Researcher: The target is the bacterial RNA-binding protein Hfq: MSKVNIQDVFLNAVRKDKIPITIYTMNGVKIMGNVISFDTFTVMLNTNVGQQLIFKHAVSTIIPSKNVSLMIEDDPKVKPASDNGQESK

The starting binder is a nanobody: DVQLVESGGGLVQPGGSLRLSCAASGRPVSTLPMGWFRQAPGKEREFVVAIAPTGYTFDAVSLEGRFTISRDNAKNTVYLQINSLRPEDTAVYYCASDGPSRPGNVREPDFYAYWGQGTLVTVSS

Computed backbone of the complex, before any changes:
């Protein structure tokens, strides 16, 4: 079994569950849409202005519109970060 | 609806430091792209710094790292730390936040829909 690639697991989860994402590029561009497909270097995003191929190295951060369930081979039972009620909406 | 109120401006000496505050209401700052802009007399509004909802920051290279954005989610407040102040930093400083769900660039004023009234920073010459 290959090592878990969190990037691929995340991208596949949002693609399969059709969870819209927001991408910020390294130079500050905000792009929103749904992942159509991806490979080692790129992500194809369906946006309201059409399809856009985004090179992963140009991405600074990705925000899913709702929490993503990740499939992990091991359950790394590290205690979760505390939930002290510092909730953001 | 997001409302933004800047404070902390004033008269400062060259070489000094100043921290501006931007108190937000309506939505948590942790969910908003936020930016600081400035406008000197007779000039266009200029990008200073921005912060994405994840905390990643974007700087204006021309300002040589003298300007730092931060936020305090518990106080729903964004800050601009200005160091090594120079007379050319004299301007009205504006806090801004995202609005319409559309593509854009955090460095552009047209990206932002919500703006504060501004706070004046004057650096004595």

How does it sit on Hfq?

Modeller: Every structure and outcome here is predicted, and none comes from measurement. Numbering runs sequentially along each chain, without an antibody scheme.

The binder lies across Hfq's strands and a connecting loop. In CDR1, Pro33 touches target Tyr24. In CDR2, Pro53 rests against target Tyr24 and Ile63, Thr54 hydrogen-bonds to target Thr61, and Tyr56 and Phe58 meet target Met26. In CDR3, Asp98 forms a salt bridge with target Lys30, while Gly104 and Val106 make backbone-to-backbone hydrogen bonds with target Lys30 and Gly28, respectively.

Researcher: The first trial pairs Y56V with S101D. Is that harmful or helpful to the complex?

Modeller: It is predicted to help, and this becomes the parent sequence. Binder Tyr56 lies against target Met26 and Ser60, whereas the smaller valine meets Thr61. Binder Asp101 keeps serine's contact with target Met32 and adds a salt bridge to Lys30. Binder Phe58 also gains contact with target Tyr24. The extra charge pair plausibly contributes, though neither change is tested alone.

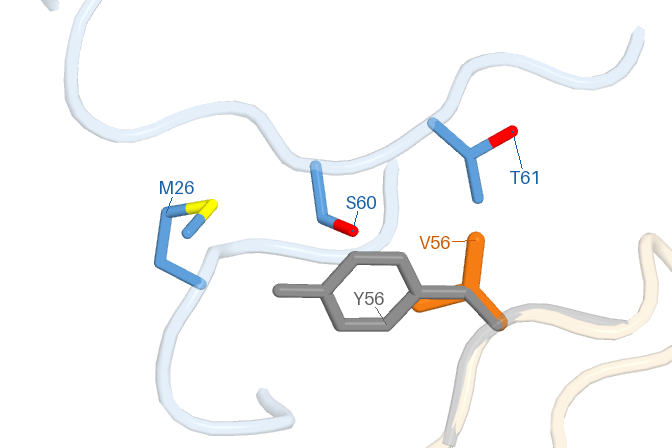
Y56V near target Met26, Ser60 and Thr61, with the old side chain gray, the new one orange and target residues blue. Each close-up shows one of several predicted models, with close polar atoms joined by dashes; the discussion ignores those that don't recur across predictions.

Researcher: Consider F58L with F111W. Do they raise, lower or preserve binding?

Modeller: They lower predicted binding sharply, so the parent sequence stays. Binder Phe58 covers target Tyr24, Met26 and Gly28, and binder Phe111 lies against target Lys30. The variant cannot be placed reliably, so its contacts are unknown. Leucine may supply too little flat surface, or tryptophan too much bulk.

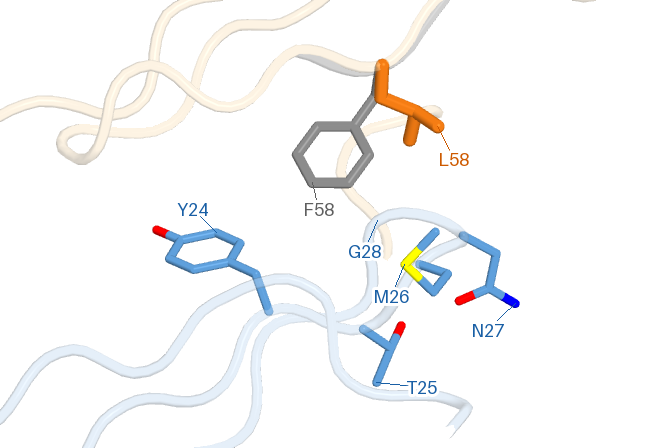
F58L laid onto the parent's pose, beside target residues Tyr24 to Gly28.

Researcher: Were the binder to carry V56Y, D98L, R102S and R107W, how would it fare?

Modeller: Likely far worse than the parent sequence. The changes replace binder Val56 against target Thr61 and remove three charges: Asp98, paired with target Lys30; Arg102, whose backbone bonds to that lysine; and Arg107, which bonds to target Asn27's backbone. No dependable pose emerges, so blaming lost polar contacts is only a guess.

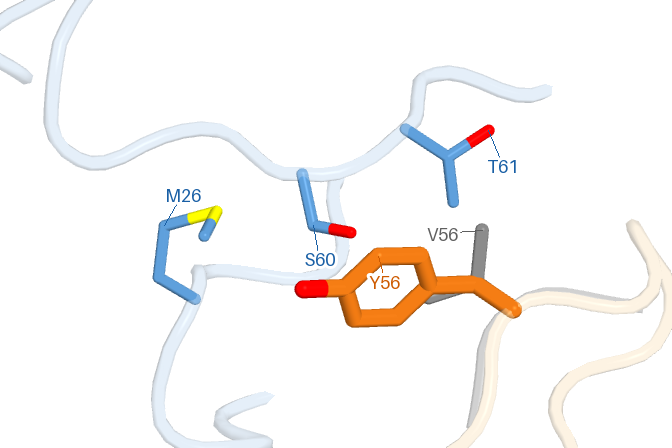
V56Y laid onto the parent's pose, near target Met26, Ser60 and Thr61.

Researcher: Is D98L with F111E harmful or helpful?

Modeller: Very harmful, by prediction. Binder Leu98 only grazes target Lys30, where aspartate makes a salt bridge, and Glu111 loses phenylalanine's contact without finding a steady replacement. Binder Thr54, Val56 and Phe58 each lose an interaction too. Apparently an acid at 111 cannot stand in for the original acid and ring around the lysine.

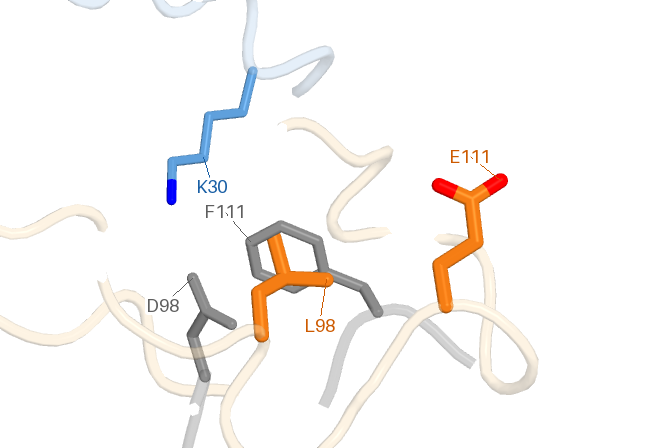
D98L and F111E with target Lys30.

Researcher: Take P53T and D101N. Does binding rise, fall or hold?

Modeller: Predicted binding falls. Binder Thr53 loses proline's packing against target Tyr24 and scarcely reaches Ile63. Binder Asn101 still touches target Met32, but its neutral amide offers Lys30 a hydrogen bond in place of a salt bridge. Either loss could matter.

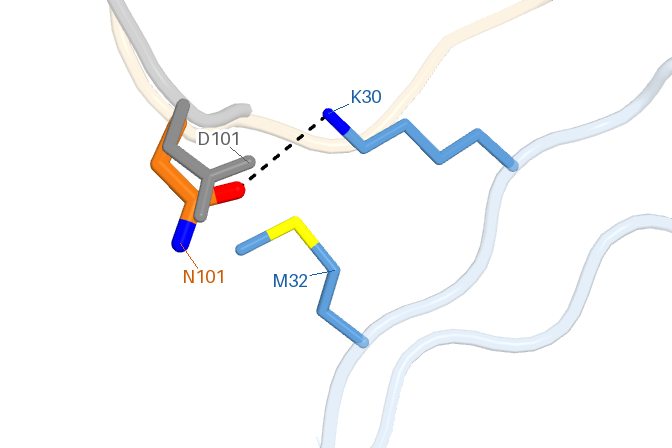
D101N beside target Lys30 and Met32.

Researcher: How would a binder carrying P53E and F58W compare with the parent sequence?

Modeller: It is predicted to do better, and both changes carry forward. Binder Glu53 keeps the packing against target Tyr24 and Ile63 and adds a hydrogen bond to that tyrosine. Binder Trp58 lies against target Tyr24, Asn27 and Gly28, and bonds to the backbone of Thr25 and Met26. Both side chains combine packing surface with a polar group, which may outweigh binder Arg102 losing its backbone bond to target Lys30.

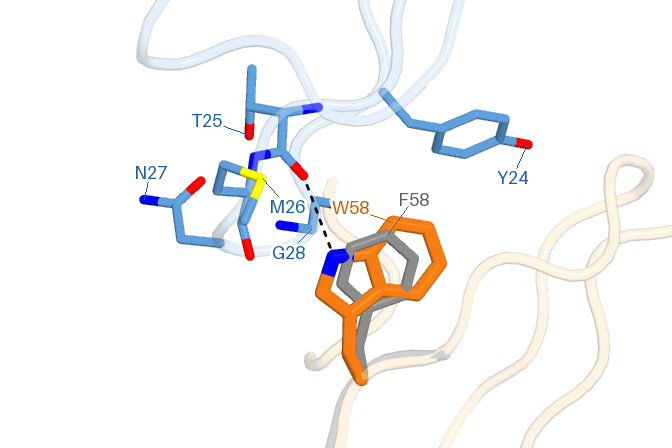
F58W beside target residues Tyr24 to Gly28.

Researcher: Do E53S and T54G harm or help the complex?

Modeller: They harm the modelled complex greatly. The binder's hydrogen bonds to target Tyr24 and Thr61 disappear, and Ser53 and Gly54 only brush target Ile63. Binder Asn105 gains contact with target Val29, but that seems poor compensation for stripping CDR2 of so much surface.

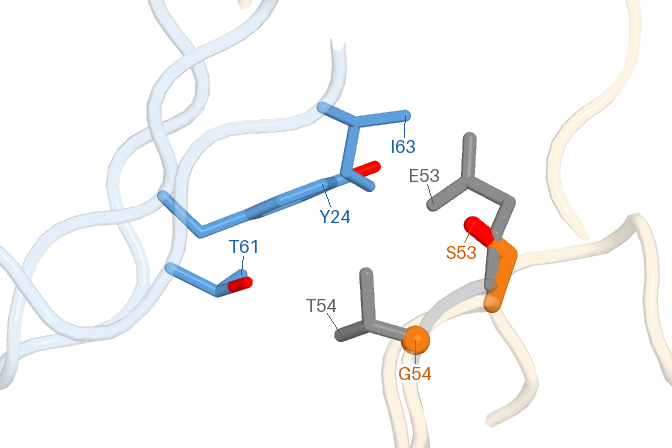
E53S and T54G with target Tyr24, Thr61 and Ile63.

Researcher: Consider A52G with D101M. Is binding raised, lowered or preserved?

Modeller: Predicted binding is much lower. Glycine removes the methyl group that binder Ala52 offers target Tyr24. Binder Met101 keeps contact with target Met32 but cannot form the salt bridge to Lys30, and binder Val56 loses target Thr61. Both packing and charge may contribute.

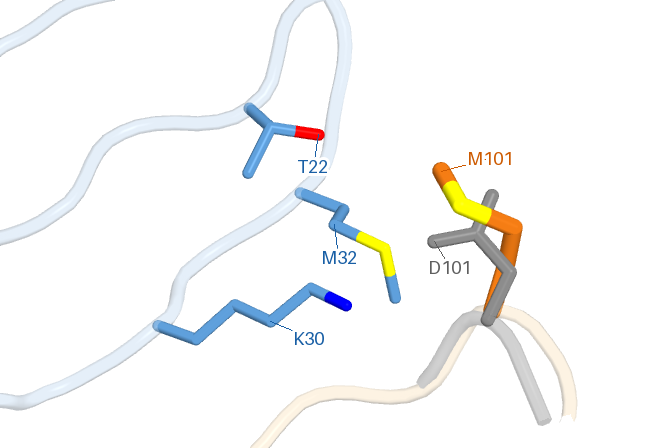
D101M near target Thr22, Lys30 and Met32.

Researcher: Were the binder to carry T54V and G104P, how would it do?

Modeller: Likely much worse than the parent sequence. Binder Val54 resembles threonine without its hydroxyl, keeping contact with target Ile63 but losing Thr61. Binder Pro104 retains the backbone bond with target Lys30 and, like binder Asn105, gains contact with target Val29. However, binder Asp101 loses its salt bridge. The added packing apparently does not repay the polar losses.

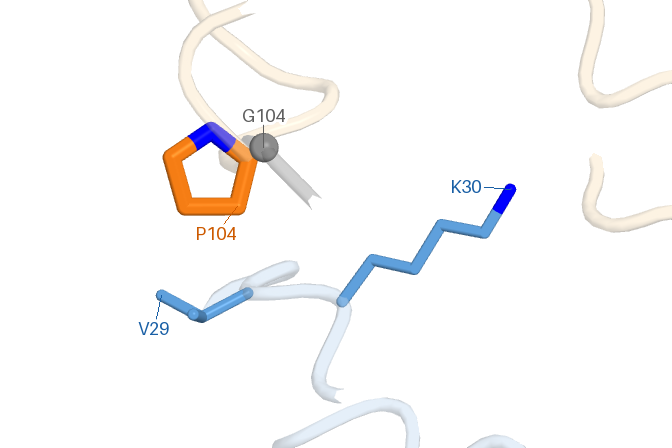
G104P beside target Val29 and Lys30.

Researcher: Is P100G with G104D harmful or helpful?

Modeller: Harmful in the prediction. Binder position 100 hardly meets target Lys30 either way, and Asp104 keeps the backbone bond to it. Binder Asn105 gains contacts along target Asn27 to Val29, while binder Asp101 again loses its salt bridge. Replacing proline and glycine alters backbone flexibility, so a change in loop shape may be responsible.

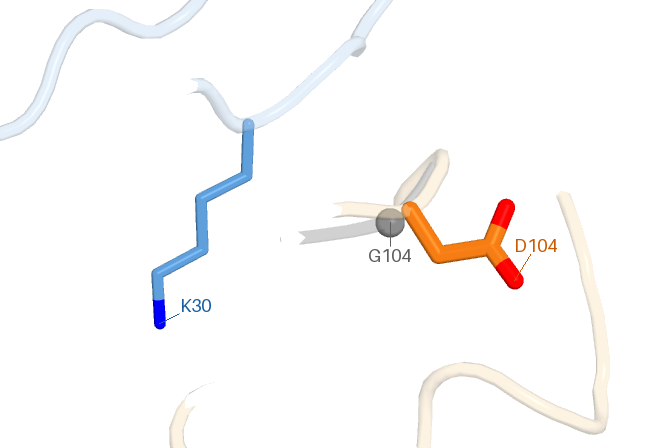
G104D beside target Lys30.

Researcher: Consider P33L, W58F, G99D and N105M together. Do they raise, lower or preserve binding?

Modeller: They raise predicted binding, giving a new parent sequence. Binder Leu33 packs against target Tyr24, which proline only grazes in the preceding design. Binder Phe58 keeps target Tyr24 and Gly28 but gives up tryptophan's hydrogen bonds, and binder Met105 remains peripheral. Position 99 has no steady contact as glycine, but the backbones of binder Asp99, Pro100 and Arg102 now all bond to target Lys30, although Asp101's salt bridge goes. Fuller packing on the tyrosine and backbone oxygens around the lysine could explain the gain, but no single change can claim it.

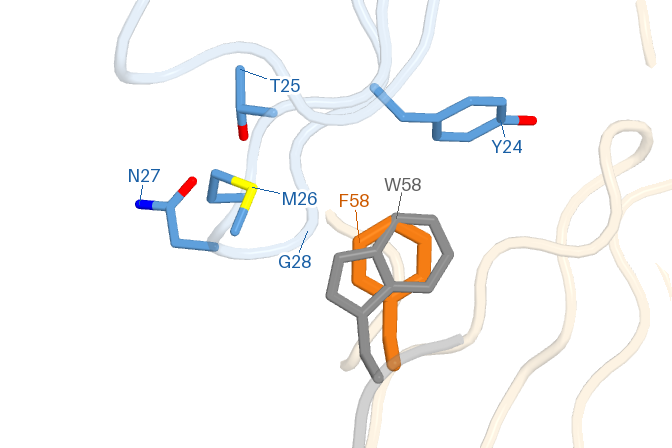
W58F beside target residues Tyr24 to Gly28.

Researcher: How would the binder fare with E53W and T54A?

Modeller: Likely far worse than the parent sequence. Both new residues touch target Ile63, but their hydrogen bonds and packing with target Tyr24 and Thr61 are gone. Hydrophobic contact with the isoleucine seems insufficient, even from a large ring.

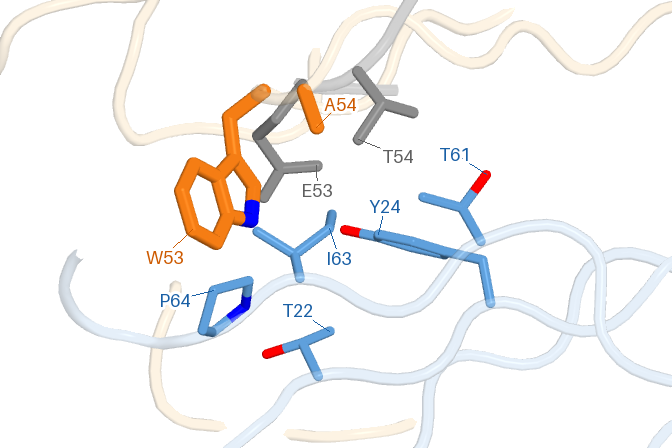
E53W and T54A with target residues including Tyr24, Thr61 and Ile63.

Researcher: Are T54Q and V106M harmful or helpful?

Modeller: They are predicted to be harmful. Binder Gln54 keeps the bond to target Thr61 and the packing there and at Ile63. Binder Met106 keeps valine's interactions with target Tyr24 and Gly28, and binder Phe58 even gains target Ser60. The contacts do not explain this decline.

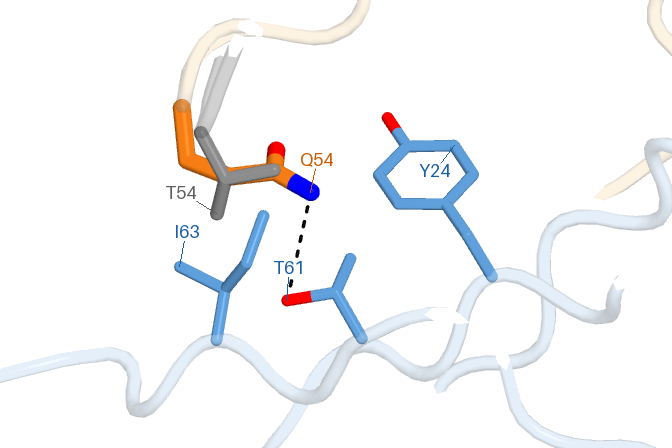
T54Q near target Tyr24, Thr61 and Ile63.

Researcher: Take L33I with E53D. Does binding rise, fall or hold?

Modeller: Computed binding falls steeply. In the parent sequence, both positions contact target Tyr24, but the variant has no trustworthy placement. Isoleucine branches closer to the backbone and aspartate is one carbon shorter, so either might fit the tyrosine poorly despite similar chemistry.

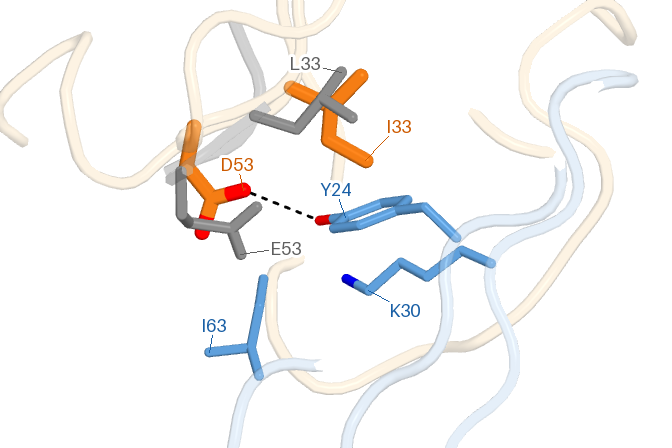
E53D and L33I with target Tyr24, Lys30 and Ile63.

Researcher: And if the binder carried E53D with F58I?

Modeller: It would likely do far worse than the parent sequence. Binder Glu53 bonds to target Tyr24, and binder Phe58 lies against that tyrosine and target Gly28. The new pose is too uncertain to read, but shortening one side chain and removing the other's ring could weaken the same patch twice.

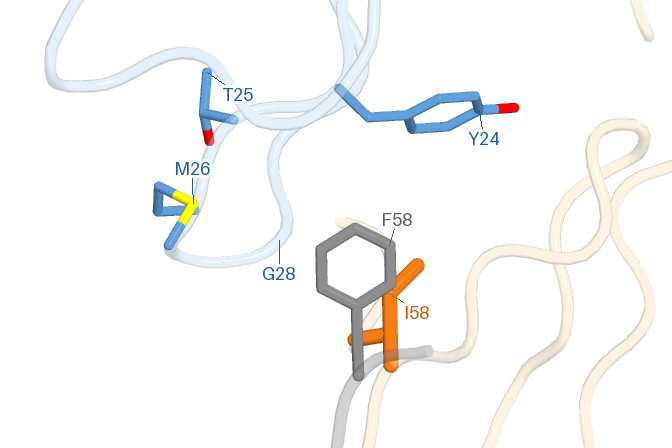
F58I near target Tyr24, Thr25, Met26 and Gly28.

Researcher: Is the combination of A52D, E53D, V56T and P103H harmful or helpful?

Modeller: Strongly harmful, as modelled. Besides shortening binder Glu53, it puts polar groups where binder Ala52, Val56 and Pro103 pack against target Tyr24, Thr61 and Met32, respectively. Burying adjacent acids could be costly, but without a reliable pose the cause stays open.

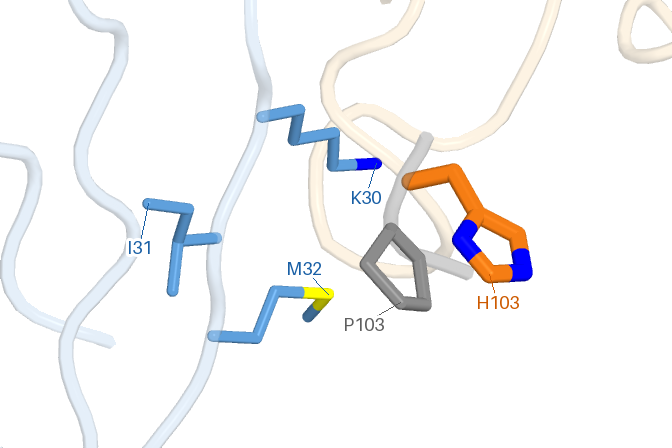
P103H laid onto the parent's pose, beside target Lys30, Ile31 and Met32.

Researcher: Which design is best overall?

Modeller: The one from the eleventh trial: DVQLVESGGGLVQPGGSLRLSCAASGRPVSTLLMGWFRQAPGKEREFVVAIAETGVTFDAVSLEGRFTISRDNAKNTVYLQINSLRPEDTAVYYCASDDPDRPGMVREPDFYAYWGQGTLVTVSS

It carries P33L, P53E, Y56V, G99D, S101D and N105M, with position 58 back to phenylalanine. It is predicted to be far better than the start, with moderate confidence in its interface.

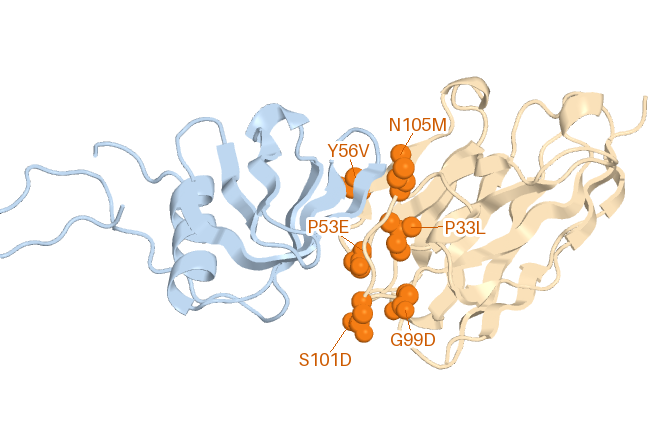
The final complex, with Hfq pale blue, the binder pale orange and side chains that differ from the start as orange spheres.

Researcher: What does this target want from a binder?

Modeller: The predictions favor surrounding target Tyr24 with binder Leu33, Ala52, Val106, an aromatic ring at 58, and a glutamate at 53 that both packs and hydrogen-bonds. At target Thr61, they favor binder Thr54, compact and able to hydrogen-bond, alongside Val56.

Around target Lys30, they favor binder Asp98 and Phe111, with a CDR3 that offers backbone bonds from 99, 100, 102 and 104. Binder Asp101 stays, although its salt bridge is absent from the best design.

They disfavor shortening Glu53, removing Thr54's hydroxyl, placing aliphatic residues at 58 or 98, and replacing Gly104. Since every trial combines changes, these preferences are inferences about each position, but the overall pattern favors close packing that keeps the polar contacts to target Tyr24, Lys30 and Thr61.